Biochemist: How does a small protein grip a surface where exposed aromatic and aliphatic side chains lie among arginines, amides and backbone groups? It has to cover the greasy parts without stranding the polar ones. The target is the ATPase subunit of a Treponema ABC-type Fe3+/spermidine/putrescine transport system.

Target: MKYFEAEHIYKKFPDMTVDLSMAAEKGTFTTILGPSGSGKSTALRIIAGLEKNESNTRIYLNGKKISDLPCSQRNCGMVFQNSALFMNLNVQQNIEYGLINRRIKKAERNIMTKTWLEKFGMSGFEKRKCTTLSGGEMQRIALIRTLIVKPDLILLDEPMSALDAPLRKKLASEIHTLQKKENLTIIMVTHDIEEAKNISDNIILIKHGKAAWEGSSTDFSEKLFESC

Starting minibinder: MTEKEFFKLQKEQIEFFKFTFGHTDFGPFSHSILHKIIEALKKGDLEKAKKLFKEFKKKNKKDEAAKLFVKDFYQQVKQLKQNQ

Folding the sequences together gives this model.
């Protein structure tokens, strides 16, 4: 059994049915690539436990069935498209937010926050108000907030889509470098072909709620996106 | 920030909170205060959302993460009104 397996990620809409099965090896970057309305975000949200799955949906992570668990018990991390930072908390308060309930002392949380900020070239940001951050800085902080709790699987919901092209490339490069360095297991959804090709180990092309193609990113042809 | 952008951000912040600290994602969603807040925000009903956040605070008054979340929401509401 692979590190991550999902069978029958299913949701019926009036004009489309999402029905996706997929797997991922530990330490790999998998991208679900598809146009708007293809069901890619619905699939990610079902994996996360933010969208209700059907009774015959089966999802396994690290040898454990997670499909019947609340999202908070799946040991997944999620980065939302609009960062979802608490705008009136400072950077440190956002980053350490998930640690509050883990009985980690303040001094230890401070050290963990400092270490992660250094990894992203943001040393000294701890007391910065989130309202003063650029969109790229906010997404980096959202990513740090997710990673600091050490999840088994990281879910990225169009993490660069709100950024202009130079910032998208910069953030994508940083995520790619971090994924390799930390041996992270990531599932990302995007509509951007270049992001998928440049950052991923594997691509799953989704059209009309179903896998149209699946394979290594090096085998992906842009014609596959256009042909259907 | 427009009201539309504000509602989208609040939905994602609520989902992040549920993702981090929620214990019953698939229980009676119709009875979950956080689910009801998301539904009110989808309809653009800020006053109902504010009332439901008060109820959430009251039921979770010993939960430090919940207190910070509610405080942040109300500060954002003030900032939205200042920009109107």
């Amino acid at each position: 059994m692979k590190y991550f397996e999902a069978e029958h990620i299913y949701k019926k809409f009036p004009d489309m049915t999402v029905d996706l099965s997929m797997a991922a090896e530990k330490g790999t970057f998998t991208t679900i690539l598809g146009p708007s309305g293809s069901g890619k975000s619905t699939a990610l949200r079902i994996i996360a436990g933010l969208e209700k799955n059907e009774s015959n949906t089966r999802i396994y992570l690290n040898g454990k069935k997670i499909s019947d668990l609340p999202c908070s018990q799946r040991n997944c991390g999620m980065v939302f498209q609009n960062s979802a930072l608490f705008m009136n908390l400072n950077v440190q308060q956002n980053i350490e937010y998930g640690l509050i309930n883990r009985r980690i002392k303040k001094a230890e949380r401070n050290i963990m926050t400092k270490t992660w900020l250094e990894k992203f070239g943001m040393s000294g940001f701890e007391k910065r108000k989130c309202t003063t951050l650029s969109g790229g800085e906010m997404q980096r902080i959202a990513l740090i907030r997710t990673l600091i709790v050490k999840p088994d699987l990281i879910l990225l919901d169009e993490p660069m889509s709100a950024l202009d092209a130079p910032l998208r490339k910069k953030l994508a490069s940083e995520i790619h470098t971090l994924q390799k360095k930390e041996n992270l297991t990531i599932i990302m959804v995007t509509h951007d072909i270049e992001e998928a090709k440049n950052i991923s180990d594997n691509i799953i092309l989704i059209k009309h709620g179903k896998a149209a193609w699946e394979g290594s990113s090096t085998d992906f042809s842009e014609k596959l996106f256009e042909s259907c | 920030m427009t009201e539309k952008e504000f509602f989208k951000l609040q939905k994602e912040q609520i989902e992040f909170f549920k993702f981090t600290f929620g214990h019953t994602d698939f229980g009676p969603f119709s009875h979950s205060i956080l689910h009801k807040i998301i539904e009110a925000l989808k309809k653009g009903d800020l006053e109902k959302a504010k009332k439901l956040f008060k109820e959430f605070k009251k039921k979770n008054k010993k939960d430090e993460a919940a207190k910070l979340f509610v405080k942040d929401f109300y500060q954002q509401v003030k900032q939205l009104k200042q920009n109107q």

Structural biologist: All structures and effects on binding here are model predictions, with no assay behind them. The binder's first helix lies across the target's Leu50, Phe80 and Phe86, while its fourth runs along target residues 86 to 88 and Tyr97. Each variant is compared with the parent, the best design so far.

Biochemist: Does T20M improve complementarity with the target?

Structural biologist: No, predicted binding worsens. Thr20, in helix 1, only grazes the target's Ser72 and Gly98. Methionine also brushes Val149 but finds no firm packing. Elsewhere, binder Asp63 gains a hydrogen bond to target Asn101, while binder Glu12 loses one to the Asn82 backbone.

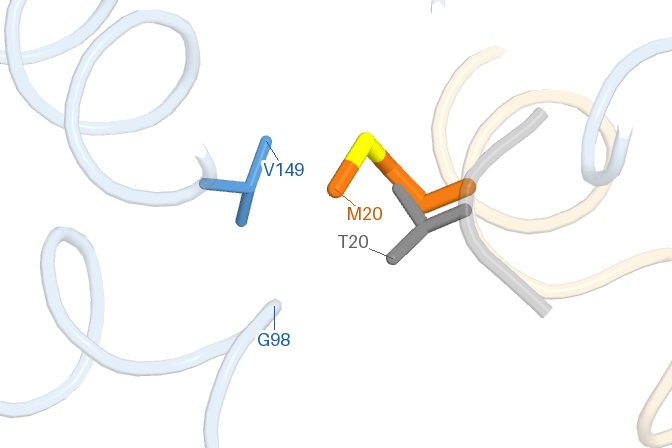
T20M beside target Gly98 and Val149, with the old side chain gray, the new one orange and target residues blue. In every panel, a dashed line is a polar contact in that particular model; only those that persist from model to model count as bonds in the text.

Biochemist: What does E12V/K18P do to affinity?

Structural biologist: It reduces predicted affinity. Glu12 packs against the target's Phe80 and Asn82, hydrogen-bonding to the latter's side chain and backbone. Valine touches Phe80 and Ala84 but makes neither bond. Pro18 meets target Cys71, yet may strain helix 1, so either mutation could be responsible.

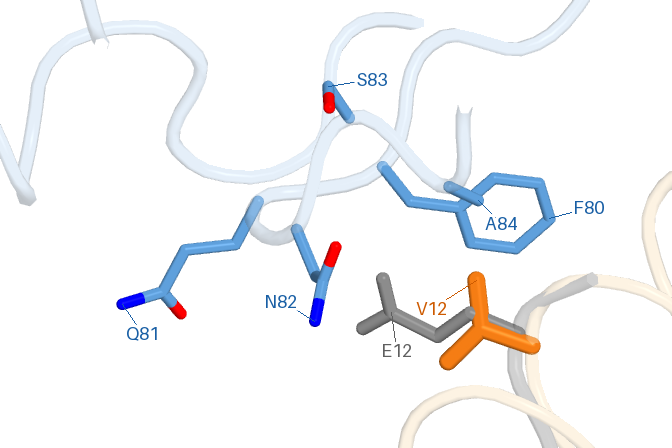
E12V beside target residues Phe80 to Ala84.

Biochemist: What's Q76V likely to do to binding?

Structural biologist: Diminish it sharply, the model says. Gln76, in helix 4, rests against the target's Met87, whereas valine scarcely reaches Asn88. A short, branched side chain probably cannot span that gap.

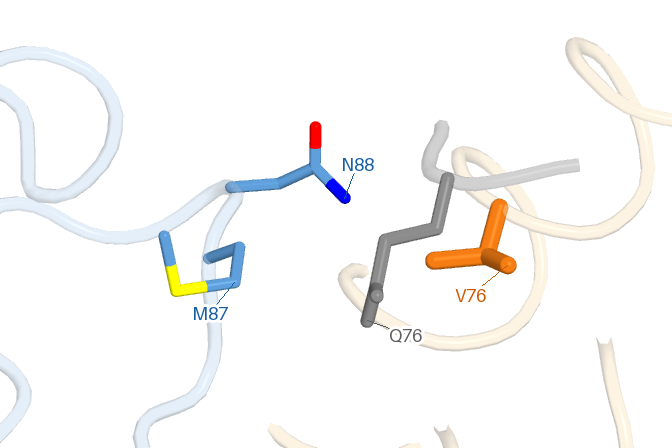
Q76V with target Met87 and Asn88.

Biochemist: Does K18E leave the target bound more firmly?

Structural biologist: No, about as firmly in the prediction. Both side chains merely skim the target's Cys71 and Ser72, which may be why reversing the charge matters so little. The parent keeps lysine.

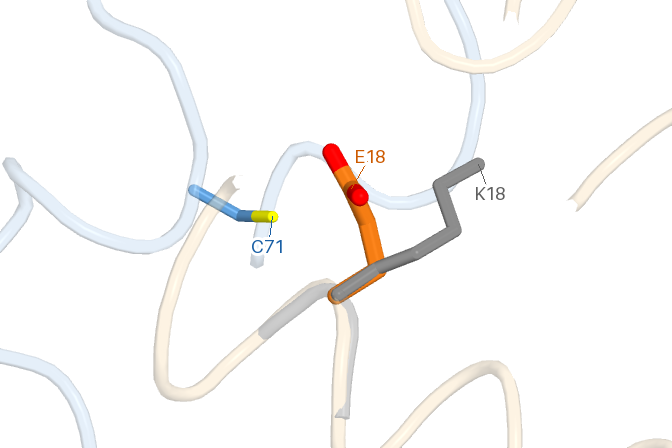
K18E near target Cys71.

Biochemist: Does G22A improve the fit?

Structural biologist: Yes, predicted binding improves, and this becomes the parent. In the loop after helix 1, Gly22 makes a backbone hydrogen bond to the target's Ser72, while alanine has no lasting contact. Binder Thr20 now packs against Tyr97 and Gly98, and binder Asp72 against Asn88, though the binder's Phe19 and Phe21 give up some packing. Alanine may restrict the loop usefully, but the contacts don't settle it.

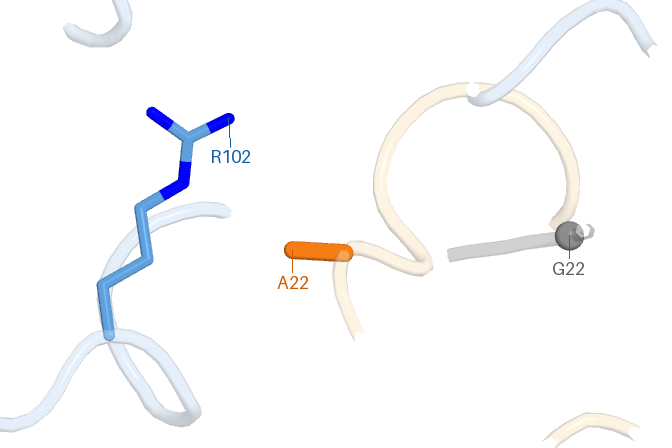
G22A near target Arg102, with the old binder laid onto the new pose.

Biochemist: What does A65Q/D72N do to affinity?

Structural biologist: It leaves predicted affinity about the same, so neither is kept. In helix 4, Gln65 retains alanine's contacts with the target's Tyr97, reaches Ile100 and Asn101, and adds hydrogen bonds. Asn72 preserves aspartate's bonds to the backbone of target Met87 and Asn88 but loses packing on Asn88, and binder Gln79 loses its bond to that residue. Gains and losses may cancel.

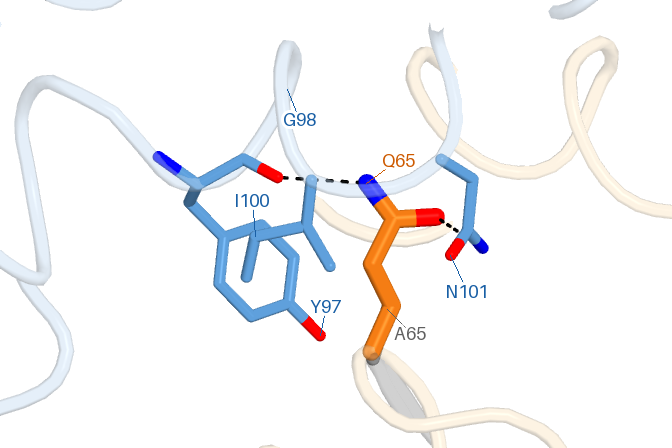
A65Q with target Tyr97, Gly98, Ile100 and Asn101.

Biochemist: What's K8H likely to do?

Structural biologist: Likely nothing much, by the model. Lys8 hardly meets the target's Gln81 and Asn82, and histidine makes no persistent contact, so there seems little to lose at this edge of helix 1.

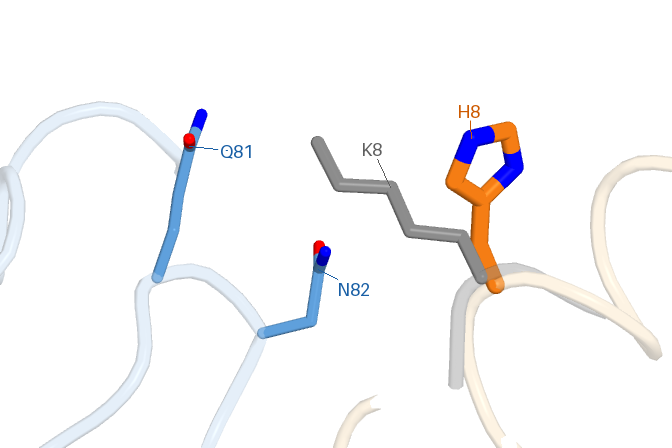
K8H near target Gln81 and Asn82.

Biochemist: Does L9Y/L68F give a firmer hold?

Structural biologist: No, a far weaker one is predicted. Leu9 is only loosely engaged, whereas tyrosine packs against the target's Ala84 and Met87 and bonds to the Leu85 backbone. Phe68 adds target Leu89 to leucine's contact with Tyr97. However, binder Glu12 loses packing and a hydrogen bond with Asn82. The added bulk may displace it, though neither ring can be singled out.

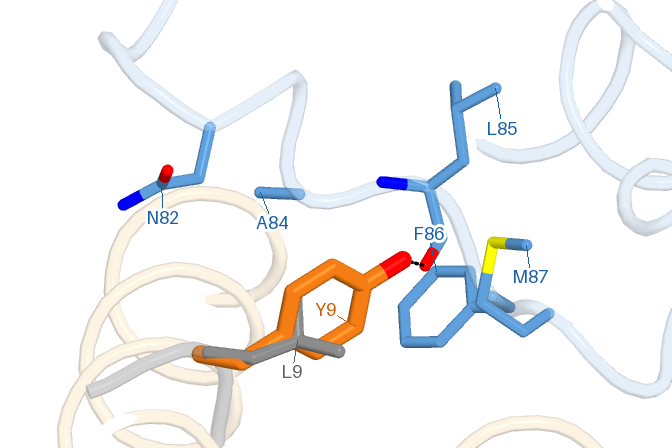
L9Y with target Asn82 and Ala84 to Met87.

Biochemist: Does L68R/Q76W improve complementarity?

Structural biologist: No, predicted binding is much worse. The parent's Leu68 and Gln76 lie against the target's Tyr97 and Met87, respectively, but the variant has no reliable pose. A charge beside the aromatic ring or an oversized tryptophan could interfere, although there are no contacts to confirm either.

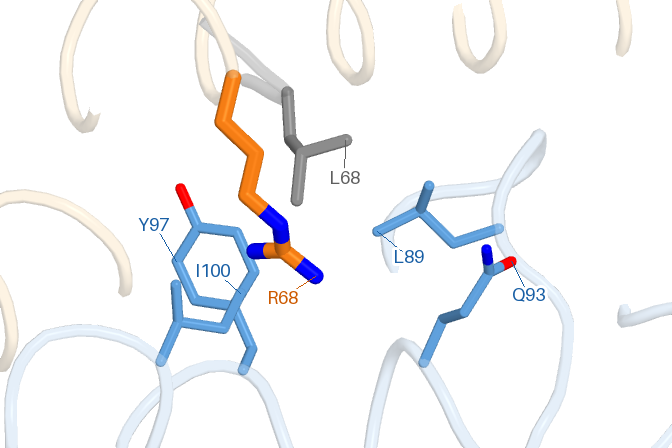
L68R near target Leu89, Gln93, Tyr97 and Ile100, with the variant laid onto the earlier design's pose.

Biochemist: What does E12P do to affinity?

Structural biologist: It cuts predicted affinity steeply, and the binder cannot be placed with confidence. Proline lacks both the polar tip that glutamate offers the target's Asn82 and the backbone NH that a helix needs, so the damage may be twofold.

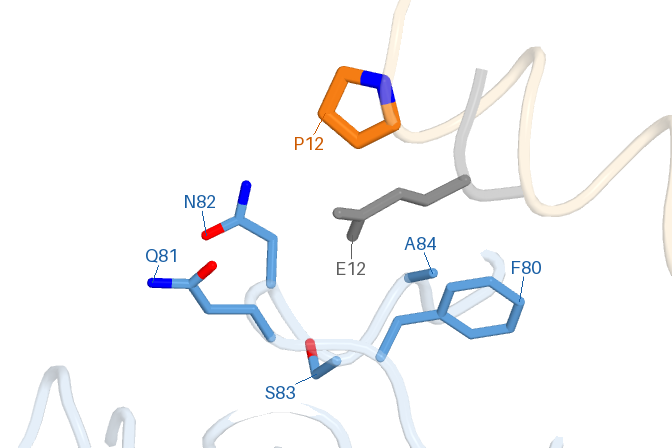
E12P beside target residues Phe80 to Ala84.

Biochemist: What's the likely effect of K8F/Q75E?

Structural biologist: Much weaker binding, in the model. Phe8 loses lysine's faint contacts, and Glu75 packs against the target's Asn88 as glutamine does. Along helix 1, Glu12 and Gln13 lose packing on target Phe80 and Ala84, while the binder's Phe16, Phe17 and Phe19 gain some. These shifts don't clearly explain so large a drop.

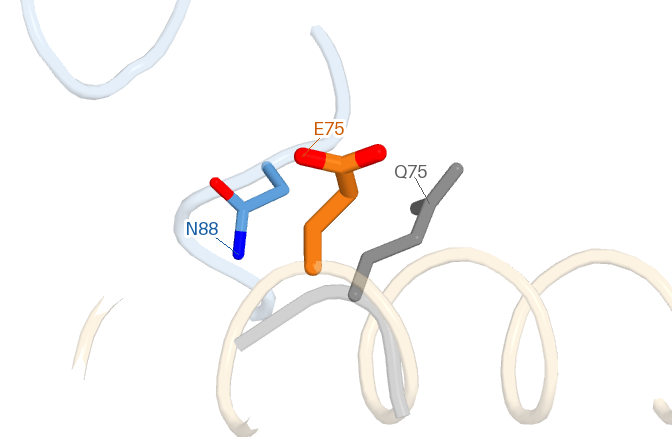
Q75E beside target Asn88.

Biochemist: Is the target held more firmly with L9Q/E12D?

Structural biologist: No, far less firmly, as modelled. Gln9 stays marginal, like leucine. Asp12 keeps the charge but, one carbon shorter, only brushes the target's Phe80, Asn82 and Ala84, without glutamate's hydrogen bonds. That suggests charge alone is insufficient, though the change at position 9 may contribute.

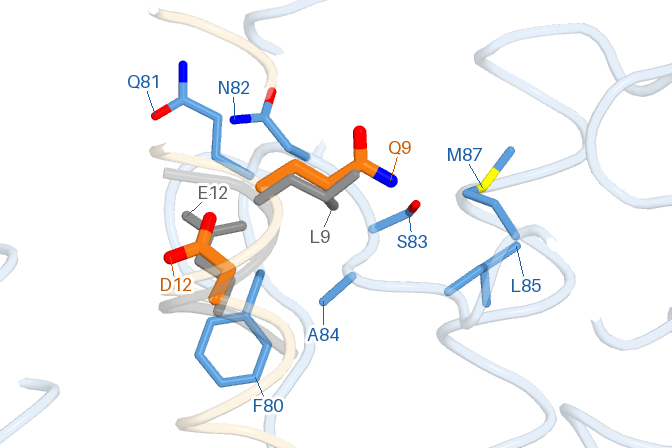
E12D and L9Q with target Phe80 to Leu85 and Met87.

Biochemist: Does T20I/D72S make a better match?

Structural biologist: No, predicted binding worsens greatly, and the pose shifts. Ile20 keeps threonine's contact with the target's Tyr97 but loses Gly98. Ser72 on the binder still touches Phe86 and bonds to Asn88, but lacks aspartate's bonds to the Met87 and Asn88 backbone. Losing that anchor could let the binder slide, though isoleucine might too.

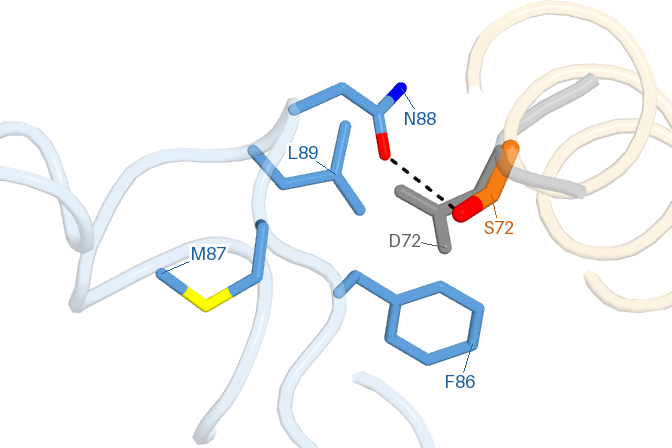
D72S with target Phe86, Met87, Asn88 and Leu89.

Biochemist: What does K18Y/A65R do to affinity?

Structural biologist: It lowers predicted affinity. Tyr18 packs against the target's Cys71, which lysine only skims. Arg65 keeps alanine's contacts with target Tyr97 and adds packing and a hydrogen bond at Ile100. These added contacts leave the decline unexplained.

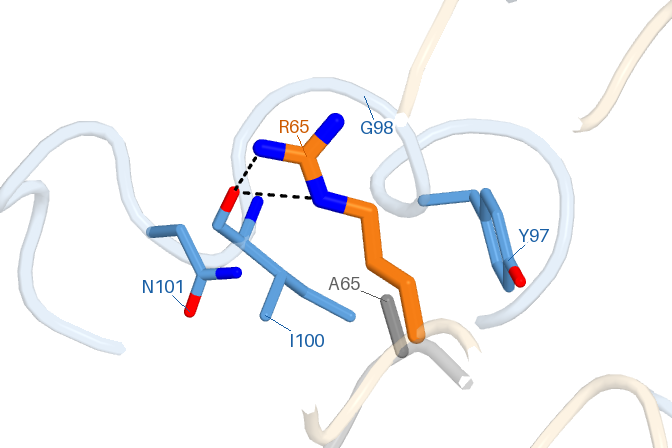
A65R with target Tyr97, Gly98, Ile100 and Asn101.

Biochemist: What's F19Y likely to do?

Structural biologist: Diminish binding, the model indicates. Phe19, in helix 1, sits among the target's Ala48, Leu50, Cys71, Cys76, Met78 and Phe80. Tyrosine loses Ala48 and Phe80 and gains no hydrogen bond. Its hydroxyl probably suits this nonpolar pocket poorly.

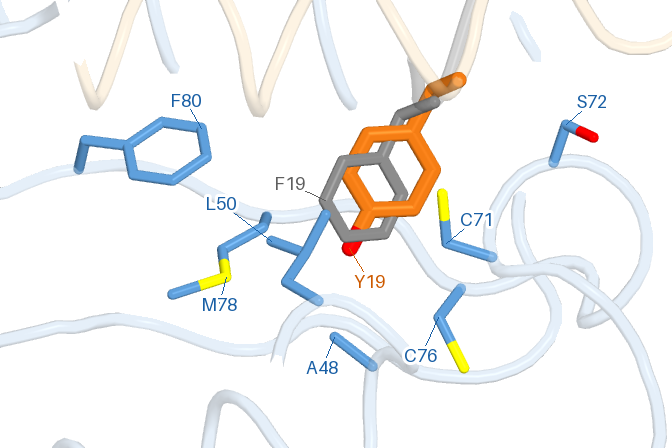
F19Y among target Ala48, Leu50, Cys71, Ser72, Cys76, Met78 and Phe80.

Biochemist: Does E12T tighten the hold?

Structural biologist: No, the predicted hold is about as firm, and glutamate stays. Threonine loses the bond to the target's Asn82 backbone but keeps the one to its side chain, along with packing on Phe80 and Asn82. Valine and aspartate make neither bond, so a well-placed polar group seems more important than charge.

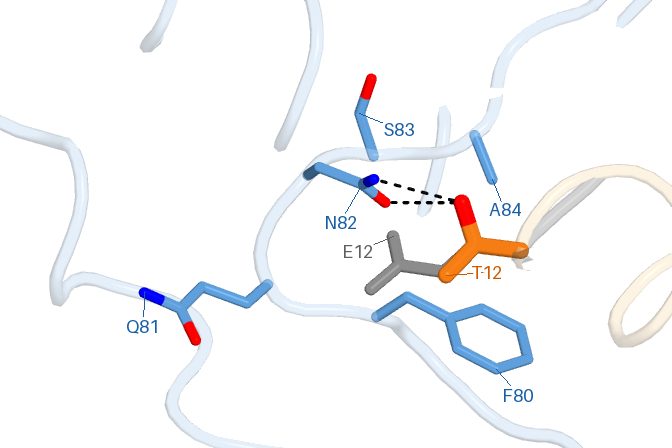
E12T beside target residues Phe80 to Ala84.

Biochemist: Does F19L/A65Q improve complementarity?

Structural biologist: Yes, predicted binding improves, and both are kept. Leu19 gives up the target's Ala48 and Cys76 but retains Leu50, Cys71, Met78 and Phe80. Gln65 again extends from Tyr97 to Ile100 and Asn101, adding hydrogen bonds, and binder Glu15 gains packing on target Arg45. Neither mutation appears alone, so the credit belongs to the pair.

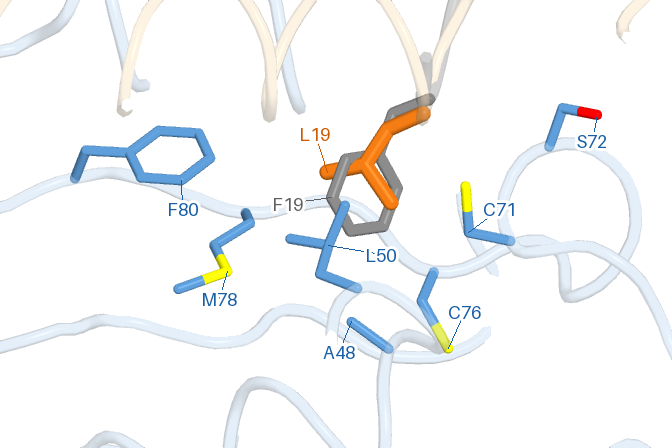
F19L among target Ala48, Leu50, Cys71, Ser72, Cys76, Met78 and Phe80.

Biochemist: Which design comes out best overall?

Structural biologist: The one carrying F19L/G22A/A65Q, which has a confidently modelled interface and is predicted to bind far better than the start.

Final design: MTEKEFFKLQKEQIEFFKLTFAHTDFGPFSHSILHKIIEALKKGDLEKAKKLFKEFKKKNKKDEQAKLFVKDFYQQVKQLKQNQ

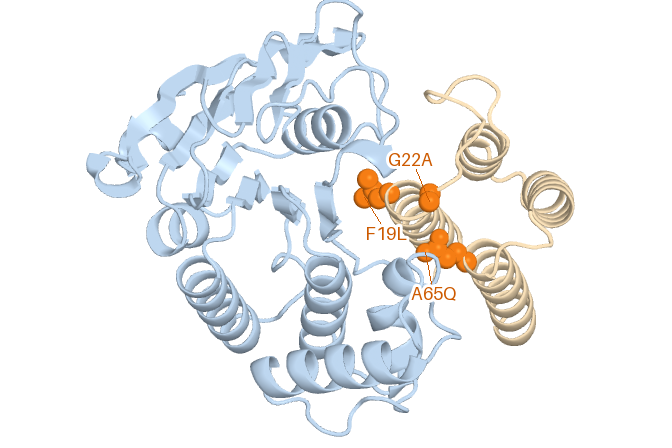
The final complex, with the target pale blue, the binder pale orange and side chains that differ from the start as orange spheres.

Biochemist: So what does this target want from a binder?

Structural biologist: On helix 1, the predictions favor a nonpolar residue at 19 for the target's Leu50 and Met78 pocket, and glutamate or threonine at 12 to hydrogen-bond with Asn82. Alanine is favored over glycine in the loop at 22. The binder's Phe16 covers Phe80 and Phe86, and its Glu15 forms a salt bridge with Arg45, though neither is varied.

On helix 4, they favor Gln76 against the target's Met87 and an aspartate or perhaps asparagine at 72 to bond with the neighboring backbone. Around target Tyr97, they favor keeping Leu68 and, when paired with Leu19, using Gln65.

They argue against proline at 12, methionine at 20, tyrosine at 19 and valine at 76. With less certainty, since these come in pairs, they disfavor aspartate at 12, serine at 72 and extra bulk at 9 or 68. Added contacts alone are a poor guide, especially when existing hydrogen bonds are lost.